The target is an ArsR-family transcriptional regulator from Synechococcus elongatus.

Target sequence: MTQPSPTTNCQSPLTLDPAIALQAMADPLRLQVLNLLSKQELCVCDLCDRLQVKQPKLSFHLRQLREAGLIQARPQGRWTYYSLCPSRFAALQVWLQRFSQAQPAIADCCQD

Starting antibody Fv, numbered sequentially along each chain: VH: QVQLQESGPGLVAPSQSLSITCTVSGFSLSLYDVNWVRQPPGKGLEWLGMIWGLGMTYYNSALKSRLSISKDNSKSQVFLKMNSLHTDDTARYYCAREDKNRMAYWGQGTTLTVSS VL: DIVLTQSPASLSASVGETVTITCRASGNLKKRLAWYQQKQGKSPQLLVYSASNLEDGVPSRFSGSGSGTQYSLKINSLQPEDFGSYYCQHDDVTSITFGGGTKLEIK

Co-folded model of the target and the binder:
């Protein structure tokens, strides 16, 4: 009775490790890949053309993002399409809120 | 508040170059994409190009050989340069911020007239 | 490159009528289509994004629909302030295309 929509290959947001996710995003090219994929699912060829990079360099970065669970791969025929895993980003967003909503207490002066 | 404001020379002779500045406020240029769009008098909107927050640029393929978009994040300014001007380049030039696949924030535009 | 063809190019209608403007594409837009209104002498204003999502502050008499290569903007119960030009726009990720526009005149 409760079968969800067709699932993606994305990992559960409950398994998100913020350190792994942040490390995977900490690269200008990987951020640009994420920006492209925020607009549309794209194959490796499309990504290479739009980013002006060669496929071996791009494939390395796609692997880093995929192993961190931030993007997923969907084979279709001879092509592999990549898309974001939005629920993983939502989990990261929730985690970041602890910092953006902080109301730090006033500290006492350090004494001898 | 998010604001964009274009400024340019107003009148330029054919064959010269155009430089228009979009000055922004209320947001960081490193976090948002900015598009350039023009509109000739009595005609429709024509996309010229964009610059991403991270610095990648993309151009209208028909105009690419004459266009250059750059920015200075610290001055909150985006620059549009166009070479080899024709009278057909007479138009109102807009900058607009893209956010979540939409251009919700537009400048008021600046008019360029290309005339002898 | 995607080509957007708007129809009609111009349209006259009376206050209270319902009008529909169409945008036909040369390829699948995957619902990456926006609609803008431009009143004379003003900057364009976003009405609809992602084919059917109404921008905040836009009256509910505006609605967008469509998929694939066929998209429409519908204006129910036309008001005097709705005159002006309307543009569809496709975002092909790293390039943007506008339709040729539709001029709406109120009788």
């Amino acid at each position: 009775m409760t079968q969800p929509s067709p699932t993606t290959n994305c990992q559960s947001p409950l398994t998100l490790d913020p350190a792994i996710a942040l490390q995977a995003m900490a690269d200008p090219l990987r951020l640009q890949v994420l920006n492209l994929l925020s607009k549309q699912e794209l194959c490796v060829c499309d990504l290479c053309d739009r980013l002006q990079v060669k496929q071996p360099k791009l494939s390395f970065h796609l692997r880093q993002l995929r192993e961190a669970g931030l993007i997923q791969a969907r084979p279709q025929g001879r092509w592999t399409y990549y898309s974001l895993c939005p629920s993983r980003f939502a989990a990261l967003q929730v985690w970041l809120q602890r910092f953006s909503q902080a109301q730090p207490a006033i500290a006492d002066c350090c004494q001898d | 508040q998010v604001q964009l404001q274009e400024s340019g020379p107003g009148l330029v002779a054919p064959s010269q170059s155009l430089s228009i500045t979009c000055t922004v406020s209320g947001f960081s240029l490193s976090l948002y994409d900015v598009n350039w769009v023009r509109q000739p008098p009595g005609k429709g909107l024509e996309w010229l190009g964009m610059i991403w927050g991270l610095g990648m640029t993309y151009y209208n393929s028909a105009l690419k050989s004459r266009l250059s978009i750059s920015k200075d994040n610290s001055k909150s300014q985006v620059f549009l340069k166009m070479n080899s001007l024709h009278t057909d380049d007479t138009a109102r030039y807009y900058c607009a911020r893209e956010d979540k696949n939409r251009m919700a924030y537009w400048g008021q535009g600046t008019t360029l007239t290309v005339s002898s | 490159d995607i080509v957007l063809t708007q129809s009609p190019a111009s349209l006259s209608a009376s206050v209270g009528e319902t009008v529909t403007i169409t945008c036909r594409a040369s390829g699948n837009l995957k619902k990456r289509l926006a609609w803008y209104q431009q009143k004379q002498g003003k900057s364009p204003q976003l009405l609809v994004y992602s084919a059917s999502n109404l921008e905040d502050g836009v009256p509910s008499r505006f609605s967008g629909s469509g998929s694939g290569t066929q998209y429409s903007l519908k204006i129910n119960s036309l008001q005097p302030e709705d005159f002006g030009s309307y543009y569809c726009q496709h975002d092909d990720v790293t390039s943007i295309t506008f339709g040729g526009g539709t001029k709406l005149e109120i009788k």

All structures and binding effects described here are computed, not measured.

## Step 1: light Asp92Leu

Light Asp92, in CDR-L3, hydrogen-bonds through its backbone to target Arg50. With leucine here, computed binding goes down. The variant has no reliable pose, but losing a negative charge near an arginine may be the cost.

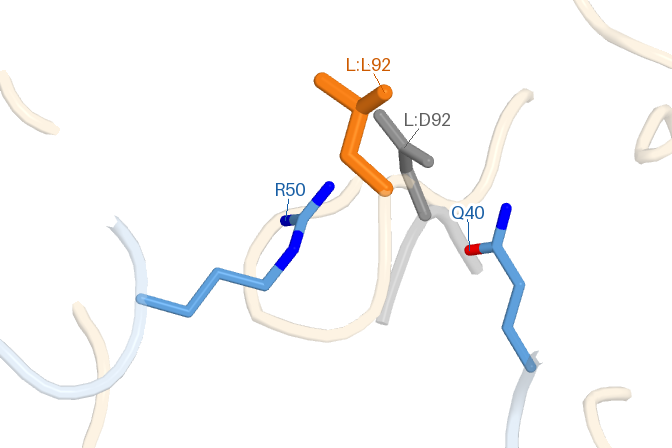
Light Asp92Leu beside target Gln40 and Arg50, with the old side chain gray, the new one orange and target residues blue. Here and below, any dashes link polar atoms that lie close in one sampled model; the text goes by what most predictions agree on, which may be fewer bonds.

## Step 2: heavy Tyr58Trp

Heavy Tyr58, in CDR-H2, hydrogen-bonds to the backbone of target Arg50. Tryptophan leaves predicted affinity about the same, and the template stays. Another aromatic hydrogen-bond donor may be tolerable, though the pose is too uncertain to tell.

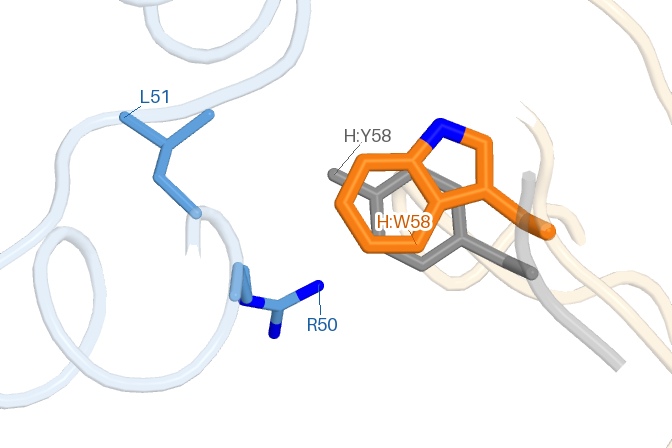
Heavy Tyr58Trp with target Arg50 and Leu51.

## Step 3: heavy Asn101Tyr

Heavy Asn101, in CDR-H3, only grazes target Ser38 and Lys39. The swap is disfavored by the calculation. A bulky ring might crowd this edge, but there is no dependable pose to check.

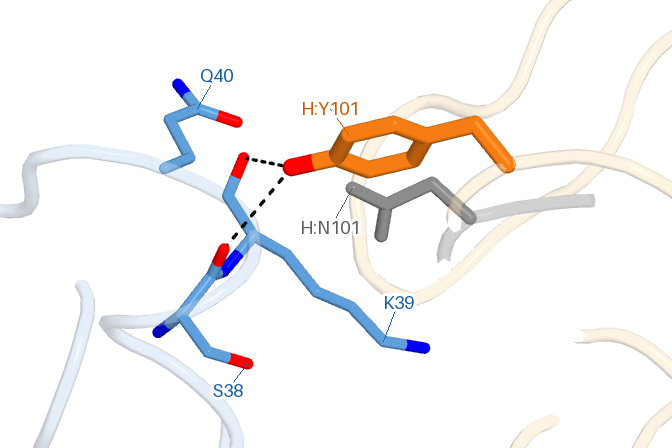
Heavy Asn101Tyr near target Ser38, Lys39 and Gln40.

## Step 4: light Val93Ile + Ile96Phe

In CDR-L3, light Val93 rests against target Leu36, Lys39, Gln40 and Arg50, and its backbone hydrogen-bonds to Lys39. Light Ile96 has no consistent target contact.

Predicted affinity rises, and the pair enters the template. Ile93 keeps the same contacts except Leu36, while Phe96 stays off the target, so the contacts don't explain the gain. Either swap could be responsible.

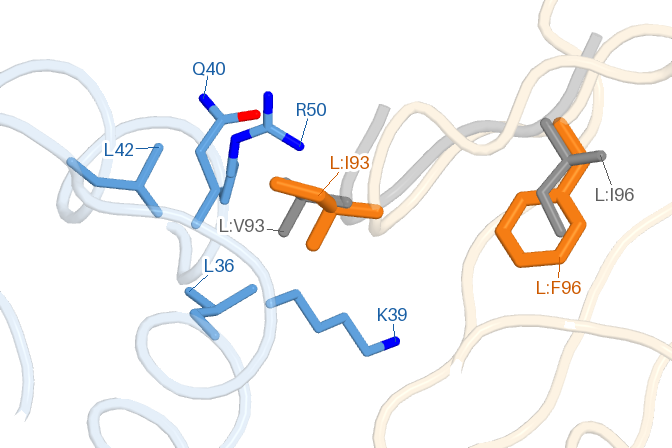
Light Val93Ile + Ile96Phe with target Leu36, Lys39, Gln40, Leu42 and Arg50.

## Step 5: heavy Asp33Gly + heavy Glu98Ile + light Arg32Gly

All three positions meet target Lys39. Heavy Asp33 brushes it and Asn35, heavy Glu98 forms a salt bridge with it, and light Arg32 lies against it and hydrogen-bonds to its backbone.

Computed binding goes down sharply, and no convincing pose emerges. Stripping several polar partners from one lysine is the likely cause.

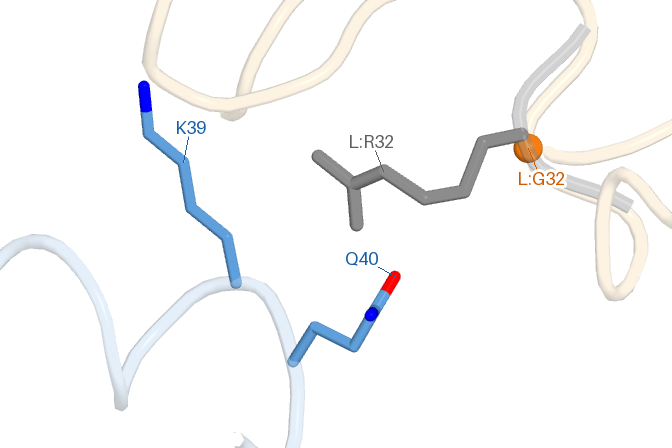
Light Arg32Gly by target Lys39 and Gln40, with the variant laid onto the template's pose.

## Step 6: heavy Trp52Phe + Met56Phe + Lys100Gly

In CDR-H2, heavy Trp52 covers target Gln32, Asn35 and Leu36, and heavy Met56 leans on Gln32. Heavy Lys100, in CDR-H3, makes no lasting contact.

The trio is favored by the calculation and becomes the template. Both phenylalanines sit against Gln32, Phe52 also keeps Asn35, and Gly100 just reaches Lys39. Light Asp91 gains a salt bridge to Lys39, and light Ile93 picks up Leu36. Removing a positive charge near the target's lysine may help, as may better ring fit, but the swaps are not tested separately.

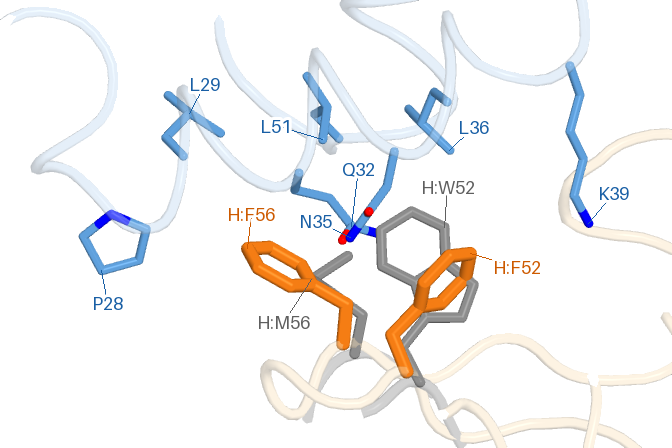
Heavy Trp52Phe + Met56Phe with target Leu29, Gln32, Asn35, Leu36 and Leu51.

## Step 7: light Lys30Trp + Arg32Tyr + Ile93Val

In CDR-L1, light Lys30 and Arg32 both press on target Gln40. Arg32 also hydrogen-bonds to it and touches Lys39. Light Ile93 spans target Leu36, Lys39, Gln40, Leu42 and Arg50.

This is a much poorer predicted binder, with no trustworthy pose. Two rigid rings may fit around Gln40 less well than long, flexible side chains, and valine offers less packing surface.

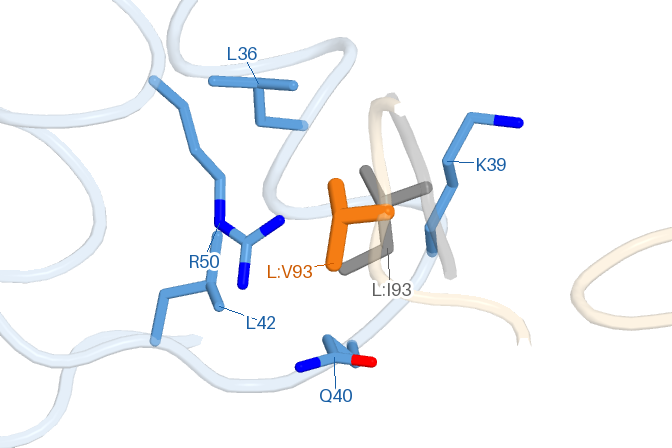
Light Ile93Val among target Leu36, Lys39, Gln40, Leu42 and Arg50.

## Step 8: heavy Tyr58His + light Arg32Ile

Heavy Tyr58 hydrogen-bonds to the backbone of target Arg50, while light Arg32 contacts Lys39 and hydrogen-bonds to Gln40. Predicted affinity falls steeply. The pose is unresolved, but both bonds may be lost: histidine is shorter than tyrosine, and isoleucine's side chain cannot hydrogen-bond.

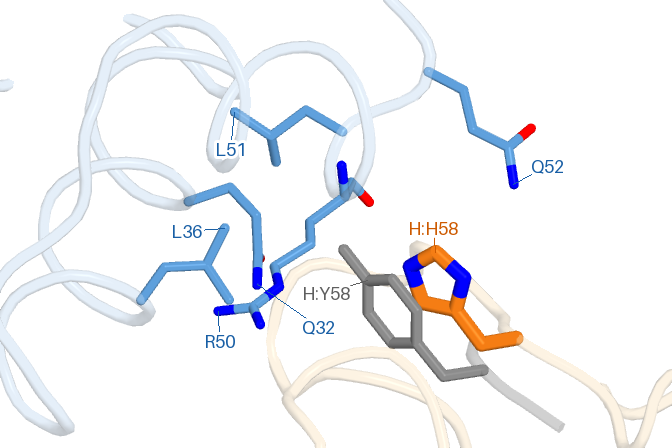
Heavy Tyr58His near target Gln32, Leu36, Arg50 and Leu51.

## Step 9: heavy Leu54Thr

Heavy Leu54, in CDR-H2, sits against target Leu31. Computed binding goes up substantially, and threonine joins the template.

Thr54 keeps the Leu31 contact and adds a hydrogen bond to target Gln32. It probably suits this helix surface because it offers a methyl for the leucine and a hydroxyl for the neighboring amide.

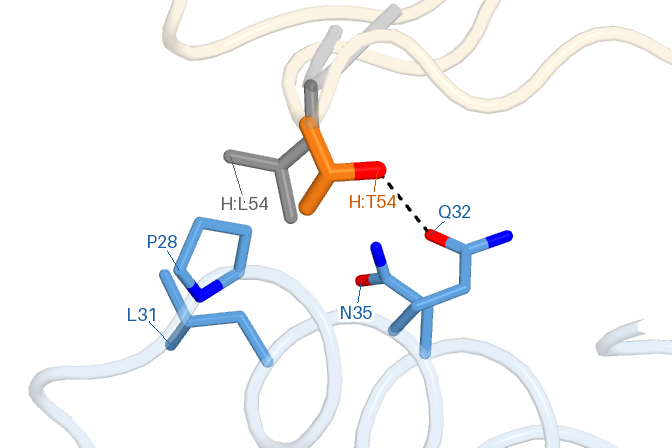
Heavy Leu54Thr with target Pro28, Leu31, Gln32 and Asn35.

## Step 10: heavy Phe56Tyr + light Ile93Asp

In the template, heavy Phe56 lies against target Leu29, Gln32 and Leu51, and light Ile93 against Leu36, Lys39, Gln40 and Arg50. The calculation strongly disfavors the pair.

Tyr56 loses Leu51, and Asp93 only skims its four neighbors. Light Lys30 leaves Gln40, light Asp91 stops packing against Lys39, and light Thr94 loses its hydrogen bond to Arg50. Despite the nearby positive charges, position 93 seems to need nonpolar bulk, though Tyr56 may share the blame.

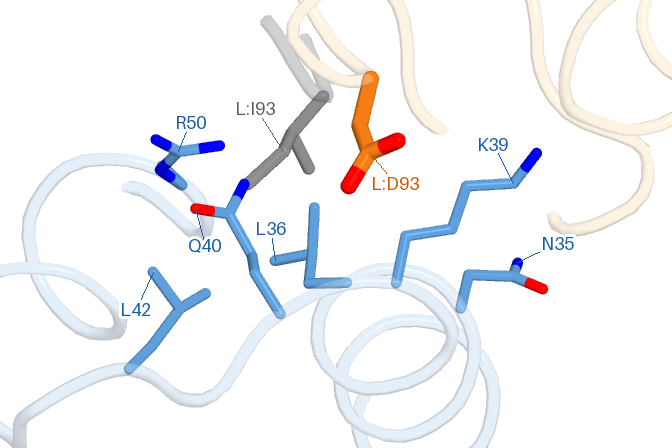
Light Ile93Asp with target Leu36, Lys39, Gln40 and Arg50.

## Step 11: heavy Tyr58Arg + light Ile93Thr

Heavy Tyr58 now hydrogen-bonds to target Gln32 as well as the Arg50 backbone. Light Ile93 nestles among Leu36, Lys39, Gln40 and Arg50.

Predicted affinity falls a long way, and the model settles on no clear pose. The new arginine may repel Arg50, while threonine makes position 93 smaller and more polar.

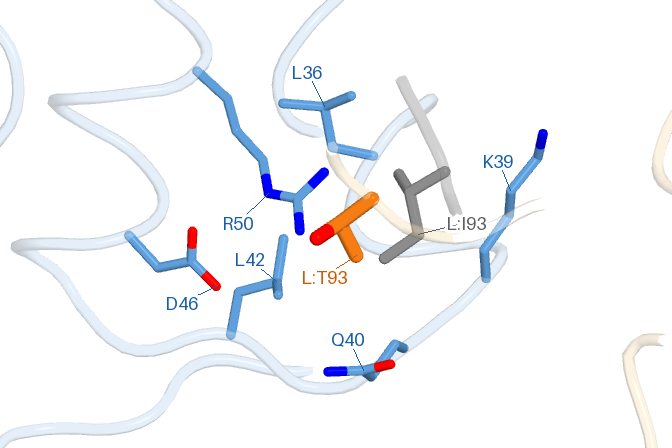
Light Ile93Thr, laid onto the template's pose, near target Leu36, Lys39, Gln40 and Arg50.

## Step 12: heavy Phe52Tyr

Heavy Phe52 rests on target Gln32 and Asn35. Adding a hydroxyl makes a poorer predicted binder.

Tyr52 keeps both contacts and hydrogen-bonds to target Lys39. The backbone of light Ile93 also gains a bond to Lys39, but that of heavy Gly100 loses one. The hydroxyl may disturb an already well-served lysine, so an extra hydrogen bond need not help.

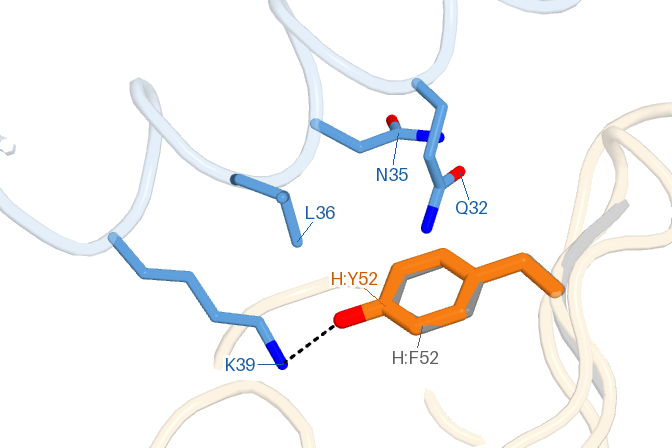
Heavy Phe52Tyr with target Gln32, Asn35, Leu36 and Lys39.

## Step 13: heavy Phe52Arg + heavy Thr54Ser + light Arg32Ser

Heavy Phe52 covers target Gln32 and Asn35, heavy Thr54 touches Leu31 and hydrogen-bonds to Gln32, and light Arg32 holds Gln40.

Computed binding goes far down, leaving the pose uncertain. Plausibly, Arg52 brings positive charge too near Lys39, Ser54 misses the methyl, and Ser32 cannot reach Gln40.

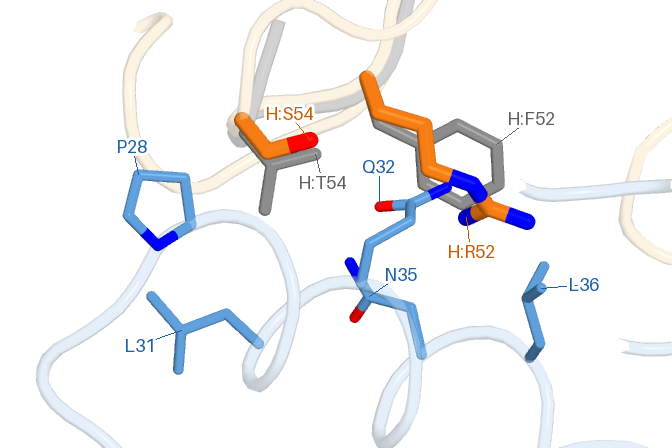
Heavy Phe52Arg + Thr54Ser, laid onto the template's pose, near target Leu31, Gln32 and Asn35.

## Step 14: light Arg32Tyr + Asp91Trp

Light Arg32 touches and hydrogen-bonds to target Gln40, and light Asp91, in CDR-L3, forms a salt bridge with Lys39. These swaps are heavily disfavored by the calculation.

Tyr32 makes only glancing contact, and Trp91 has no steady partner. Heavy Gly100 loses its bond to Lys39, and light Lys30 slips off Gln40. Heavy Asn101 gains a bond to Lys39 and light Ile93 reaches Leu42, apparently too little to replace the lost polar contacts.

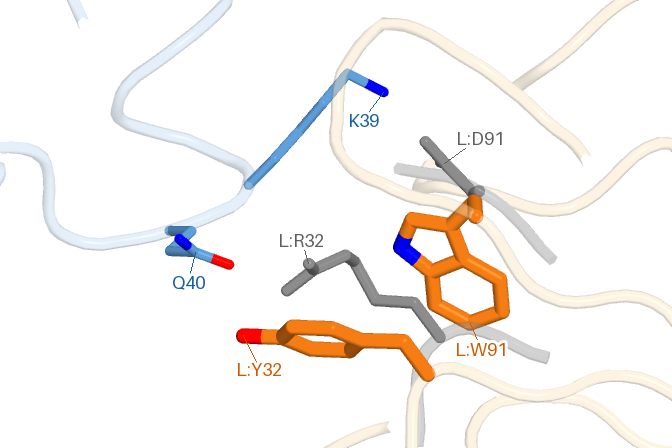
Light Arg32Tyr + Asp91Trp with target Lys39 and Gln40.

## Step 15: light Asp91Ser

Light Asp91 both packs against target Lys39 and pairs with its charge. With serine, predicted affinity falls. Ser91 has no stable target contact, and light Lys30 again leaves Gln40. Since serine and tryptophan both lose Lys39, the carboxylate is probably what matters.

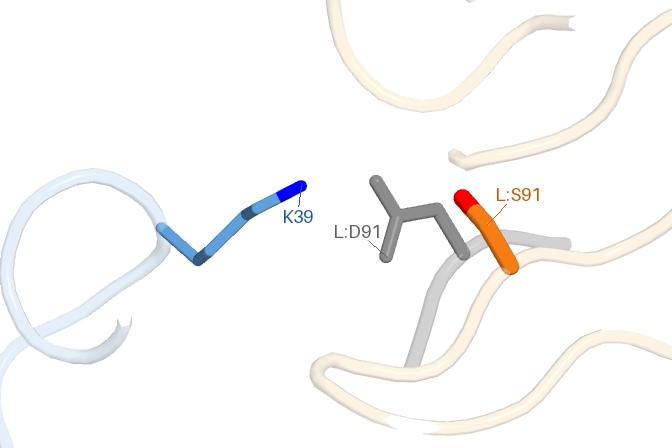
Light Asp91Ser beside target Lys39.

## What the target wants

The best design is the template from step 9, carrying heavy Trp52Phe + Leu54Thr + Met56Phe + Lys100Gly and light Val93Ile + Ile96Phe. It is a far better predicted binder than the start, with a moderately confident modelled interface.

Final sequence: VH: QVQLQESGPGLVAPSQSLSITCTVSGFSLSLYDVNWVRQPPGKGLEWLGMIFGTGFTYYNSALKSRLSISKDNSKSQVFLKMNSLHTDDTARYYCAREDGNRMAYWGQGTTLTVSS VL: DIVLTQSPASLSASVGETVTITCRASGNLKKRLAWYQQKQGKSPQLLVYSASNLEDGVPSRFSGSGSGTQYSLKINSLQPEDFGSYYCQHDDITSFTFGGGTKLEIK

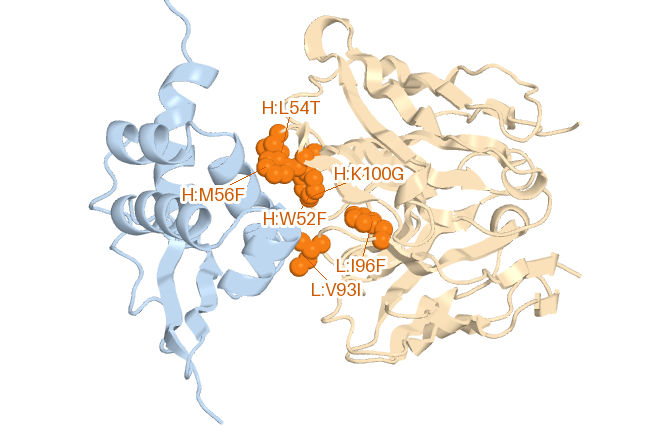
The whole final complex, with the target pale blue, the binder pale orange and side chains that differ from the start as orange spheres.

Around target Lys39, the predictions favor acids at heavy 98 and light 91, supported by the backbone of heavy Gly100. Along target Leu29, Leu31, Gln32 and Asn35, they favor phenylalanines at heavy 52 and 56 and, most clearly, threonine at heavy 54. Target Arg50 takes hydrogen bonds from heavy Tyr58, light Thr94 and the backbone of light Asp92.

Light 93 appears to need a branched hydrophobic side chain such as isoleucine, and target Gln40 a long polar partner such as light Arg32. Every variant replacing Ile93 or Arg32 is a much poorer predicted binder, though each includes other swaps.

The predictions argue against removing the acids at light 91 or 92, placing tyrosine at heavy 52 or 101, and, less certainly, making light 93 polar.